# Antibody recognition of sterile alpha motif domain-containing protein 13

The target was sterile alpha motif domain-containing protein 13, isoform X3.

Target sequence: MLSVDMENKENGSVGVKNSMENGRPPDPADWAVMDVVNYFRTAGFEEQASAFQEQEIDGKSLLLMTRNDVLTGLQLKLGPALKIYEYHVKPLQTKHLKNNSS

Starting antibody Fv, numbered sequentially along each chain: VH: QVQLVQSGAEVKKPGASVKVSCKASGYISAITAIHWVRQAPGQGLEWMGYIHFFSGSTKYNEKFRGKATMTSDTSASTAYMELSSLRSDDTAVYYCARKDYGTLQLAYWGQGTTVTVSS VL: DIVMTQSPSTLSASVGDRVTITCKASQDISSYRAWYQQKPGKAPKLLISDGNKLQSGVPSRFSGSGSGTEFTLTISSLQPDDFATYFCQQRRSSPLTFGQGTKLEIK

Nothing was measured in the laboratory: all structures and effects on binding are computed predictions.

## 1. Heavy-chain Gly102Leu

Introduced into the starting antibody, heavy-chain Gly102Leu lowered the predicted affinity. The glycine, in CDR-H3, had only grazed target Gln75, and the variant could not be placed reliably on the target. A purely hydrophobic side chain may be a poor neighbour for that polar amide. The starting antibody remained the current lead.

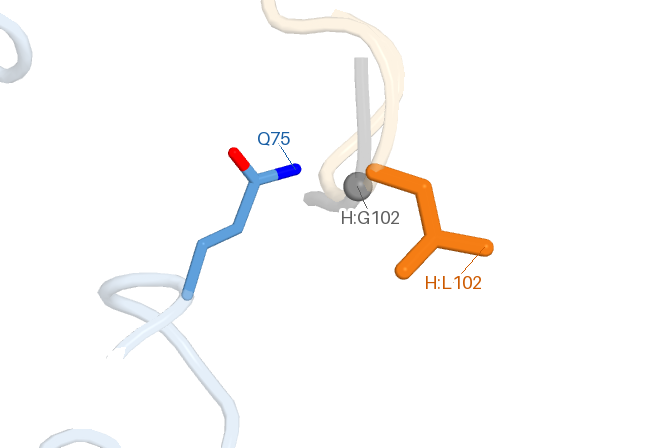
Heavy-chain Gly102Leu, with the old residue in gray, the new one in orange and target Gln75 in blue. Here and below, any dashes link polar atoms that lie close in one sampled model; the text counts only contacts that most of the models share.

## 2. Heavy-chain Ile31Leu and light-chain Arg91Leu

Relative to the current lead, heavy-chain Ile31Leu with light-chain Arg91Leu made the modelled interaction weaker. Ile31 in CDR-H1 had rested against target Ile57, Met65 and Gly73, while Arg91 in CDR-L3 had formed a salt bridge with target Glu54. No dependable binding mode emerged. Removing the charge was the more drastic chemical change, but the effects were not separated, and neither mutation was kept.

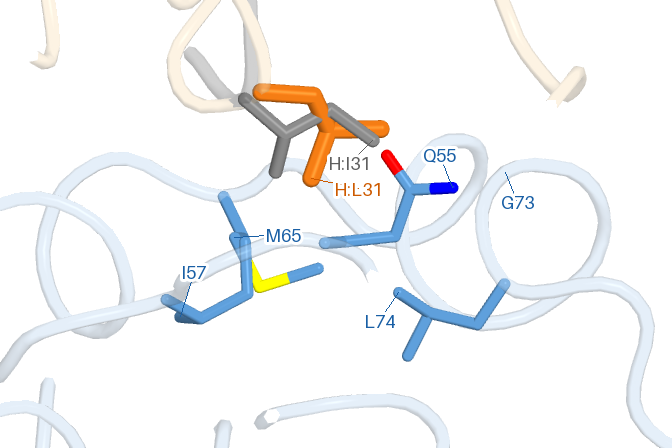
Heavy-chain Ile31Leu with target Ile57, Met65, Gly73 and Leu74.

## 3. Heavy-chain Tyr101Phe and light-chain Tyr32Phe

Heavy-chain Tyr101Phe and light-chain Tyr32Phe were together about neutral for predicted binding. Tyr101 in CDR-H3 had hydrogen-bonded to target Asp69 and lain against Gly73; phenylalanine, lacking the hydroxyl, merely brushed target Gln55 and Gln75. Either ring at CDR-L1 position 32 scarcely reached target Glu54. Neither hydroxyl seemed essential, and the lead was unchanged.

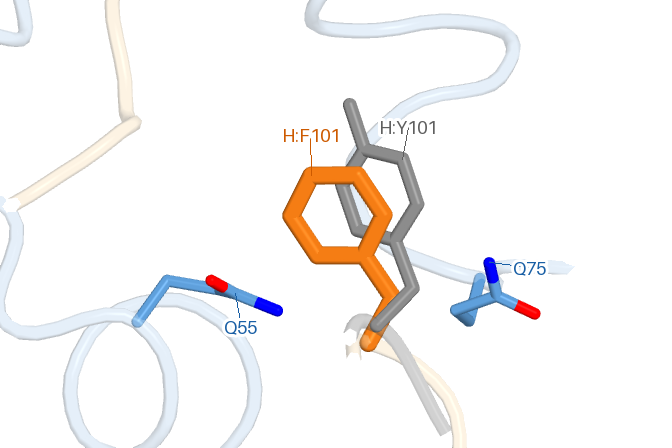
Heavy-chain Tyr101Phe near target Gln55 and Gln75, with the old binder superimposed on the new pose.

## 4. Heavy-chain Ala30Thr and His52Met

With heavy-chain Ala30Thr and His52Met, computed affinity was compromised. Ala30 in CDR-H1 had touched target Leu64 and Met65, and His52 in CDR-H2 had leaned on target Glu56 and hydrogen-bonded to its backbone. Methionine cannot reproduce histidine's hydrogen bonding, and threonine brings a hydroxyl to a hydrophobic patch. Either might explain the loss, although the variant's pose was uncertain. Both were dropped.

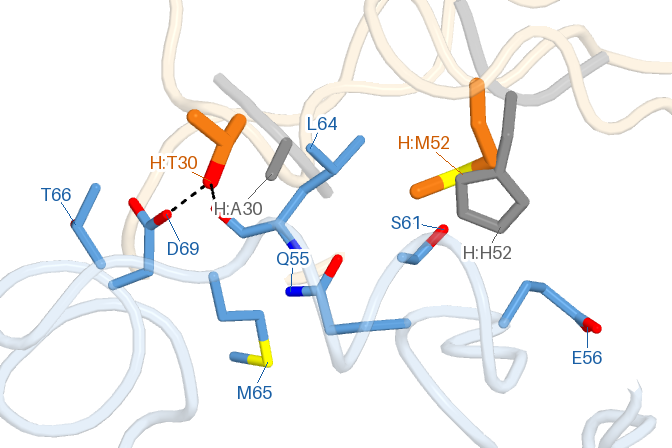
Heavy-chain Ala30Thr and His52Met with target Glu56, Ser61, Leu64 and Met65.

## 5. Heavy-chain Ser55Glu and Leu104Gly

Compared with the current lead, heavy-chain Ser55Glu with Leu104Gly weakened the predicted interaction. Ser55 in CDR-H2 had sat against target Lys60, and Leu104 in CDR-H3 against target Gln55. Glutamate might have paired with the lysine, but target Asp58 lay nearby and could repel it, while glycine removed a packing side chain. No convincing complex was obtained, and the lead stood.

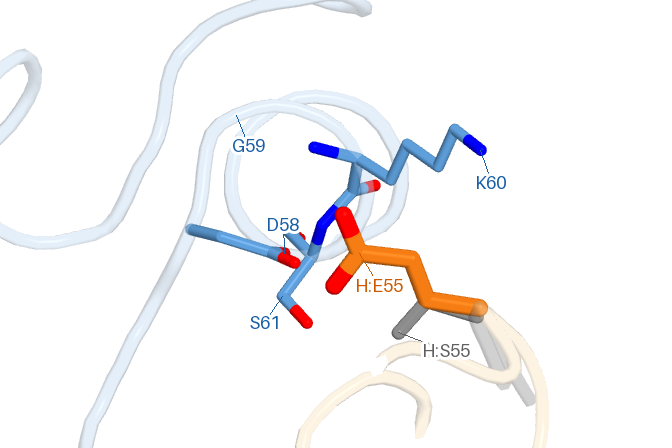
Heavy-chain Ser55Glu, overlaid on the earlier pose, with target Asp58, Lys60 and Ser61.

## 6. Heavy-chain Ser29Asn and Tyr50Asn

The heavy-chain Ser29Asn and Tyr50Asn mutations hurt modelled binding and were discarded. Ser29 in CDR-H1 had made only glancing contact with target Asp69, whereas Tyr50 in CDR-H2 had both packed against and hydrogen-bonded to target Glu56. The shorter asparagine may have failed to reach that glutamate, but the variant's placement was too doubtful to tell.

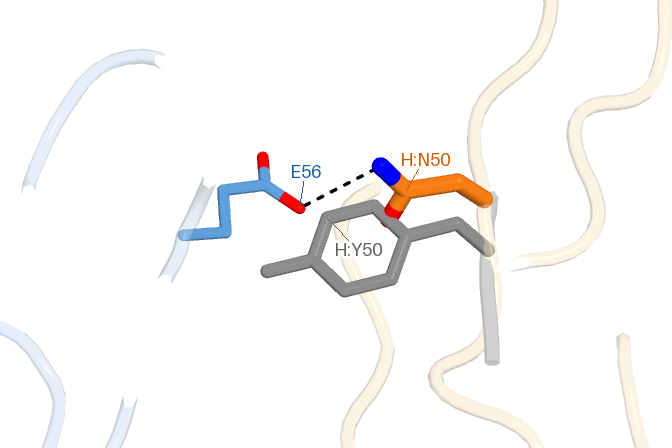
Heavy-chain Tyr50Asn beside target Glu56.

## 7. Heavy-chain Lys99His and Tyr101His

Placed in CDR-H3, heavy-chain Lys99His and Tyr101His reduced the expected affinity. Lys99 had skirted target Glu54 and Gln55, and Tyr101 had bonded to target Asp69. Histidine is shorter than either and mostly uncharged, so lost reach or lost attraction to an acidic surface could have contributed. The binding geometry was unresolved, and neither mutation was retained.

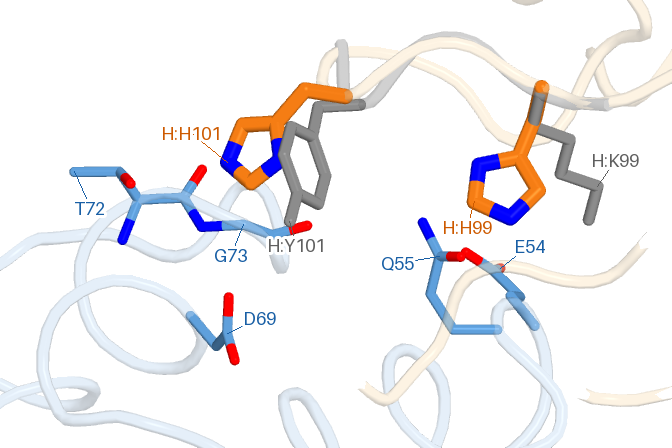
Heavy-chain Lys99His and Tyr101His, overlaid on the earlier pose, with target Glu54, Gln55, Asp69 and Gly73.

## 8. Heavy-chain Ala30Met and Ser55Thr

Against the current lead, heavy-chain Ala30Met with Ser55Thr made the computed interaction weaker. Both mutations enlarged small residues already in contact, Ala30 with target Leu64 and Met65, and Ser55 with target Lys60. Crowding was a plausible cause, though there was no trustworthy pose to confirm it. The pair was set aside.

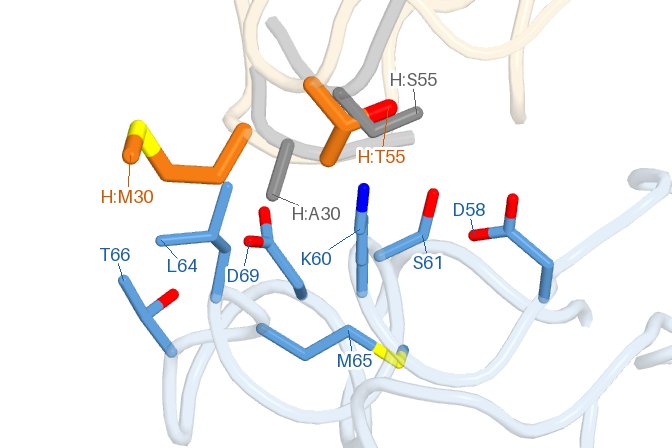
Heavy-chain Ala30Met and Ser55Thr with target Lys60, Ser61, Leu64 and Met65.

## 9. Heavy-chain Ser55Arg and Ser57Gly

Heavy-chain Ser55Arg with Ser57Gly was predicted to hurt binding. Within CDR-H2, glycine removed the hydroxyl of Ser57, a residue that had hydrogen-bonded to target Asp58, and arginine put a bulky positive group at the position facing target Lys60. Either could have unsettled the loop. The variant found no well-defined orientation and was not carried forward.

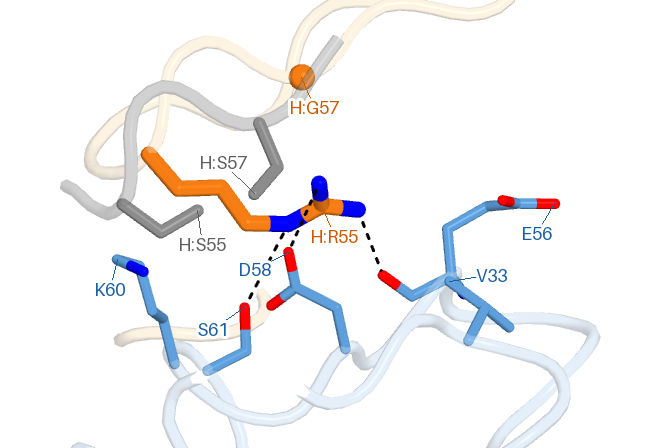
Heavy-chain Ser55Arg and Ser57Gly with target Glu56, Asp58, Lys60 and Ser61.

## 10. Heavy-chain Ala33Arg

Introduced alone, heavy-chain Ala33Arg greatly improved the predicted affinity. The CDR-H1 alanine had made no consistent contact. Arginine hydrogen-bonded to the backbone of target Glu54 and Gln55, lay along Gln55 and Glu56, and formed a salt bridge with Glu56. A long side chain ending in a positive hydrogen-bond donor appeared well matched to this acidic stretch at the end of a helix.

Elsewhere, heavy-chain Tyr27 and His52 gained hydrogen bonds to target Asn68 and Ser61, respectively, and heavy-chain Lys59 gained a salt bridge with target Glu56, suggesting that the whole interface had seated better. This variant became the current lead.

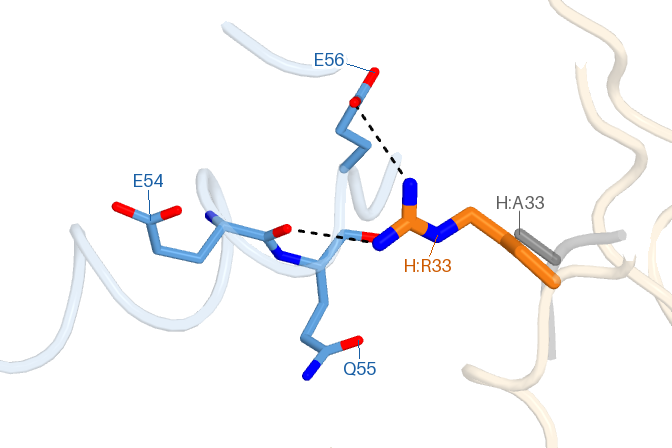
Heavy-chain Ala33Arg with target Glu54, Gln55 and Glu56.

## 11. Heavy-chain Ile31Val and Ser55Arg

Relative to the new lead, heavy-chain Ile31Val with Ser55Arg made the modelled interaction far weaker. Ile31 had nestled among target Gln55, Ile57, Met65 and Gly73, and Ser55 had hydrogen-bonded to target Ser61 while touching Lys60. Valine may have underfilled the first site, or arginine overfilled the second. The complex could no longer be modelled with confidence, and both were rejected.

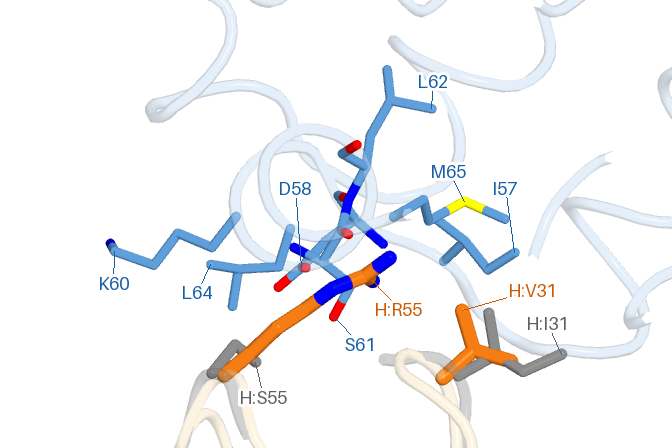
Heavy-chain Ile31Val and Ser55Arg, overlaid on the earlier pose, with target Ile57, Lys60, Ser61 and Met65.

## 12. Heavy-chain Tyr50Leu and light-chain Arg91Lys

Heavy-chain Tyr50Leu and light-chain Arg91Lys together hurt predicted binding severely. Leucine still touched target Glu56, without the tyrosine's hydrogen bond. Lysine preserved the charge but lost the salt bridge to target Glu54, perhaps for want of arginine's reach.

Heavy-chain Arg33, His52 and Tyr101 picked up contacts, but heavy-chain Tyr27 lost its hydrogen bonds to target Asn68 and Asp69, and heavy-chain Ala30 parted from target Met65. The current lead was retained.

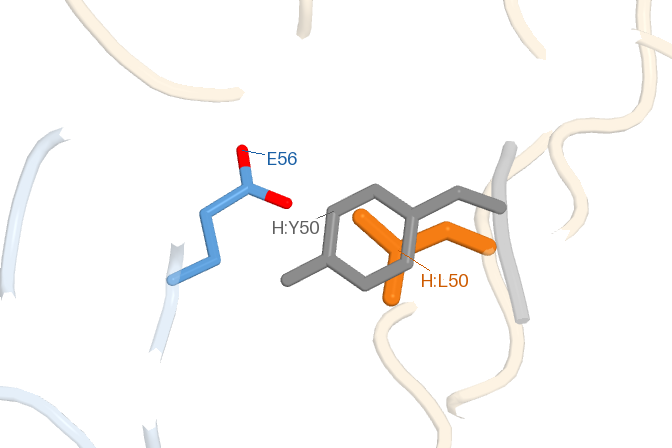
Heavy-chain Tyr50Leu beside target Glu56.

## 13. Heavy-chain Tyr50Phe and Gly102Lys

Added to the current lead, heavy-chain Tyr50Phe and Gly102Lys improved the computed affinity. Phe50 stayed against target Glu56 without a hydrogen bond, suggesting that the ring mattered more than the hydroxyl. Lys102 packed against target Gln75, where a flexible chain with a polar tip may fit better than leucine had, although the background now differed.

Heavy-chain Tyr101 gained a backbone hydrogen bond to target Gln75. Heavy-chain Arg33 exchanged its salt bridge with target Glu56 for a hydrogen bond to Gln55, which heavy-chain Ile31 no longer touched. Neither mutation could be credited alone, and both passed into the new lead.

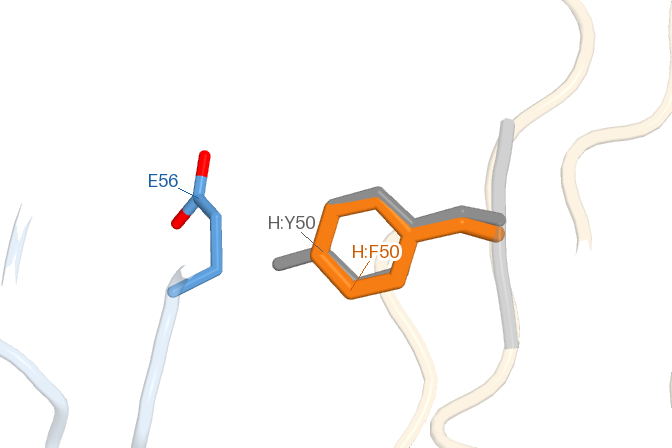
Heavy-chain Tyr50Phe beside target Glu56.

## 14. Heavy-chain Ile31Leu and Tyr101Gln

Compared with that lead, heavy-chain Ile31Leu with Tyr101Gln made the predicted interaction stronger. Leu31 kept the contacts with target Ile57, Met65 and Gly73 and also reached Leu74, possibly because its branch lies farther from the backbone. Gln101 gave up the tyrosine's contacts with target Gln75 and hydrogen-bonded to target Gln55, a natural partner for an amide.

The pair was carried forward. In hindsight, leucine's acceptance here pointed to light-chain Arg91Leu as the likelier liability in variant 2.

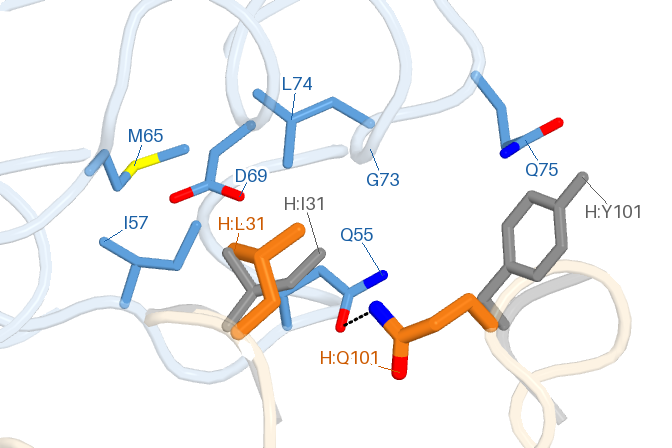
Heavy-chain Ile31Leu and Tyr101Gln with target Gln55, Ile57, Met65, Leu74 and Gln75.

## 15. Heavy-chain Ala30Val and light-chain Arg91Leu

Heavy-chain Ala30Val with light-chain Arg91Leu greatly impaired modelled binding. Val30 touched target Ser61 and Asp69 as well as Leu64 and Met65, but its neighbour Leu31 lost contact with Met65. Leu91 could form no salt bridge to target Glu54 and made no lasting contact.

New packing of heavy-chain His52 against target Glu56 and a hydrogen bond from light-chain Tyr32 to target Glu54 evidently did not compensate. The missing arginine was again a suspect, though valine may have shared the blame. Neither mutation was kept.

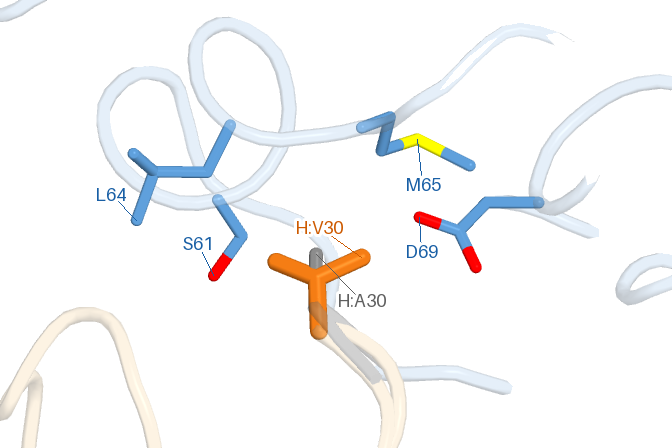
Heavy-chain Ala30Val with target Ser61, Leu64, Met65 and Asp69.

## 16. Heavy-chain Ser55Tyr and Ser57Trp

Introduced together, heavy-chain Ser55Tyr and Ser57Trp sharply reduced the expected affinity. The serines had hydrogen-bonded to target Ser61 and Asp58, respectively, and large aromatic rings probably could not fit where CDR-H2 approached so closely. No credible bound arrangement emerged, and the current lead stayed in place.

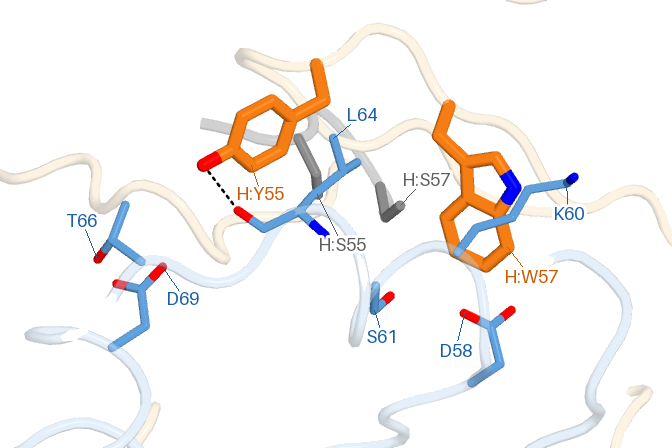
Heavy-chain Ser55Tyr and Ser57Trp with target Asp58, Lys60, Ser61 and Leu64.

## What the target asks of a binder

The best design overall was variant 14, predicted to bind far better than the starting antibody and modelled with a confident interface. It carried heavy-chain Ile31Leu, Ala33Arg, Tyr50Phe, Tyr101Gln and Gly102Lys.

Final sequence: VH: QVQLVQSGAEVKKPGASVKVSCKASGYISALTRIHWVRQAPGQGLEWMGFIHFFSGSTKYNEKFRGKATMTSDTSASTAYMELSSLRSDDTAVYYCARKDQKTLQLAYWGQGTTVTVSS VL: DIVMTQSPSTLSASVGDRVTITCKASQDISSYRAWYQQKPGKAPKLLISDGNKLQSGVPSRFSGSGSGTEFTLTISSLQPDDFATYFCQQRRSSPLTFGQGTKLEIK

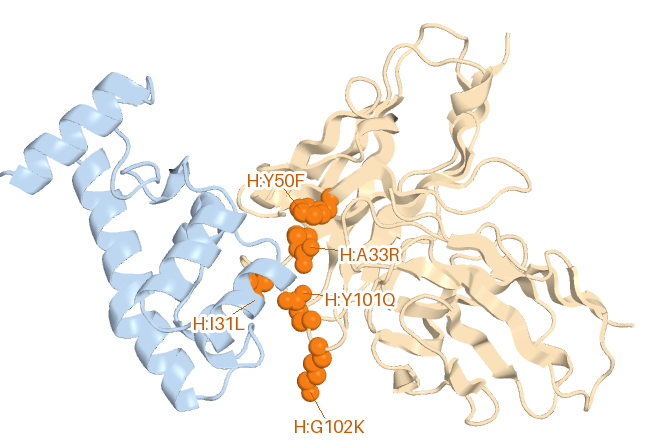
The whole final complex, with the target in pale blue, the binder in pale orange and side chains that differ from the start as orange spheres.

Above all, the predictions favoured positive charge and hydrogen-bond donors around target Glu54, Gln55 and Glu56. Heavy-chain Arg33 gave the only gain traceable to a single mutation. Around it, heavy-chain Lys59 and light-chain Arg91 formed salt bridges with target Glu56 and Glu54, respectively. Heavy-chain His52 and Gln101 supplied hydrogen bonds, and Phe50 and Leu104 supplied packing.

For the hydrophobic patch of target Ile57, Leu64, Met65 and Leu74, the favoured pairing was a small alanine at heavy-chain position 30 and leucine at 31. Opposite target Asp58, Lys60 and Ser61, it was compact, hydrogen-bonding serines at heavy-chain positions 55 and 57. Heavy-chain Lys102 was accommodated but was not among the final contacts.

The predictions argued against leucine at heavy-chain position 102 and, from paired mutations only, against enlarging heavy-chain Ala30 or Ser55, removing the ring at heavy-chain position 50, or replacing light-chain Arg91, even with lysine. On balance, they favoured long basic side chains where acidic groups lay within reach and small ones where the surfaces already met.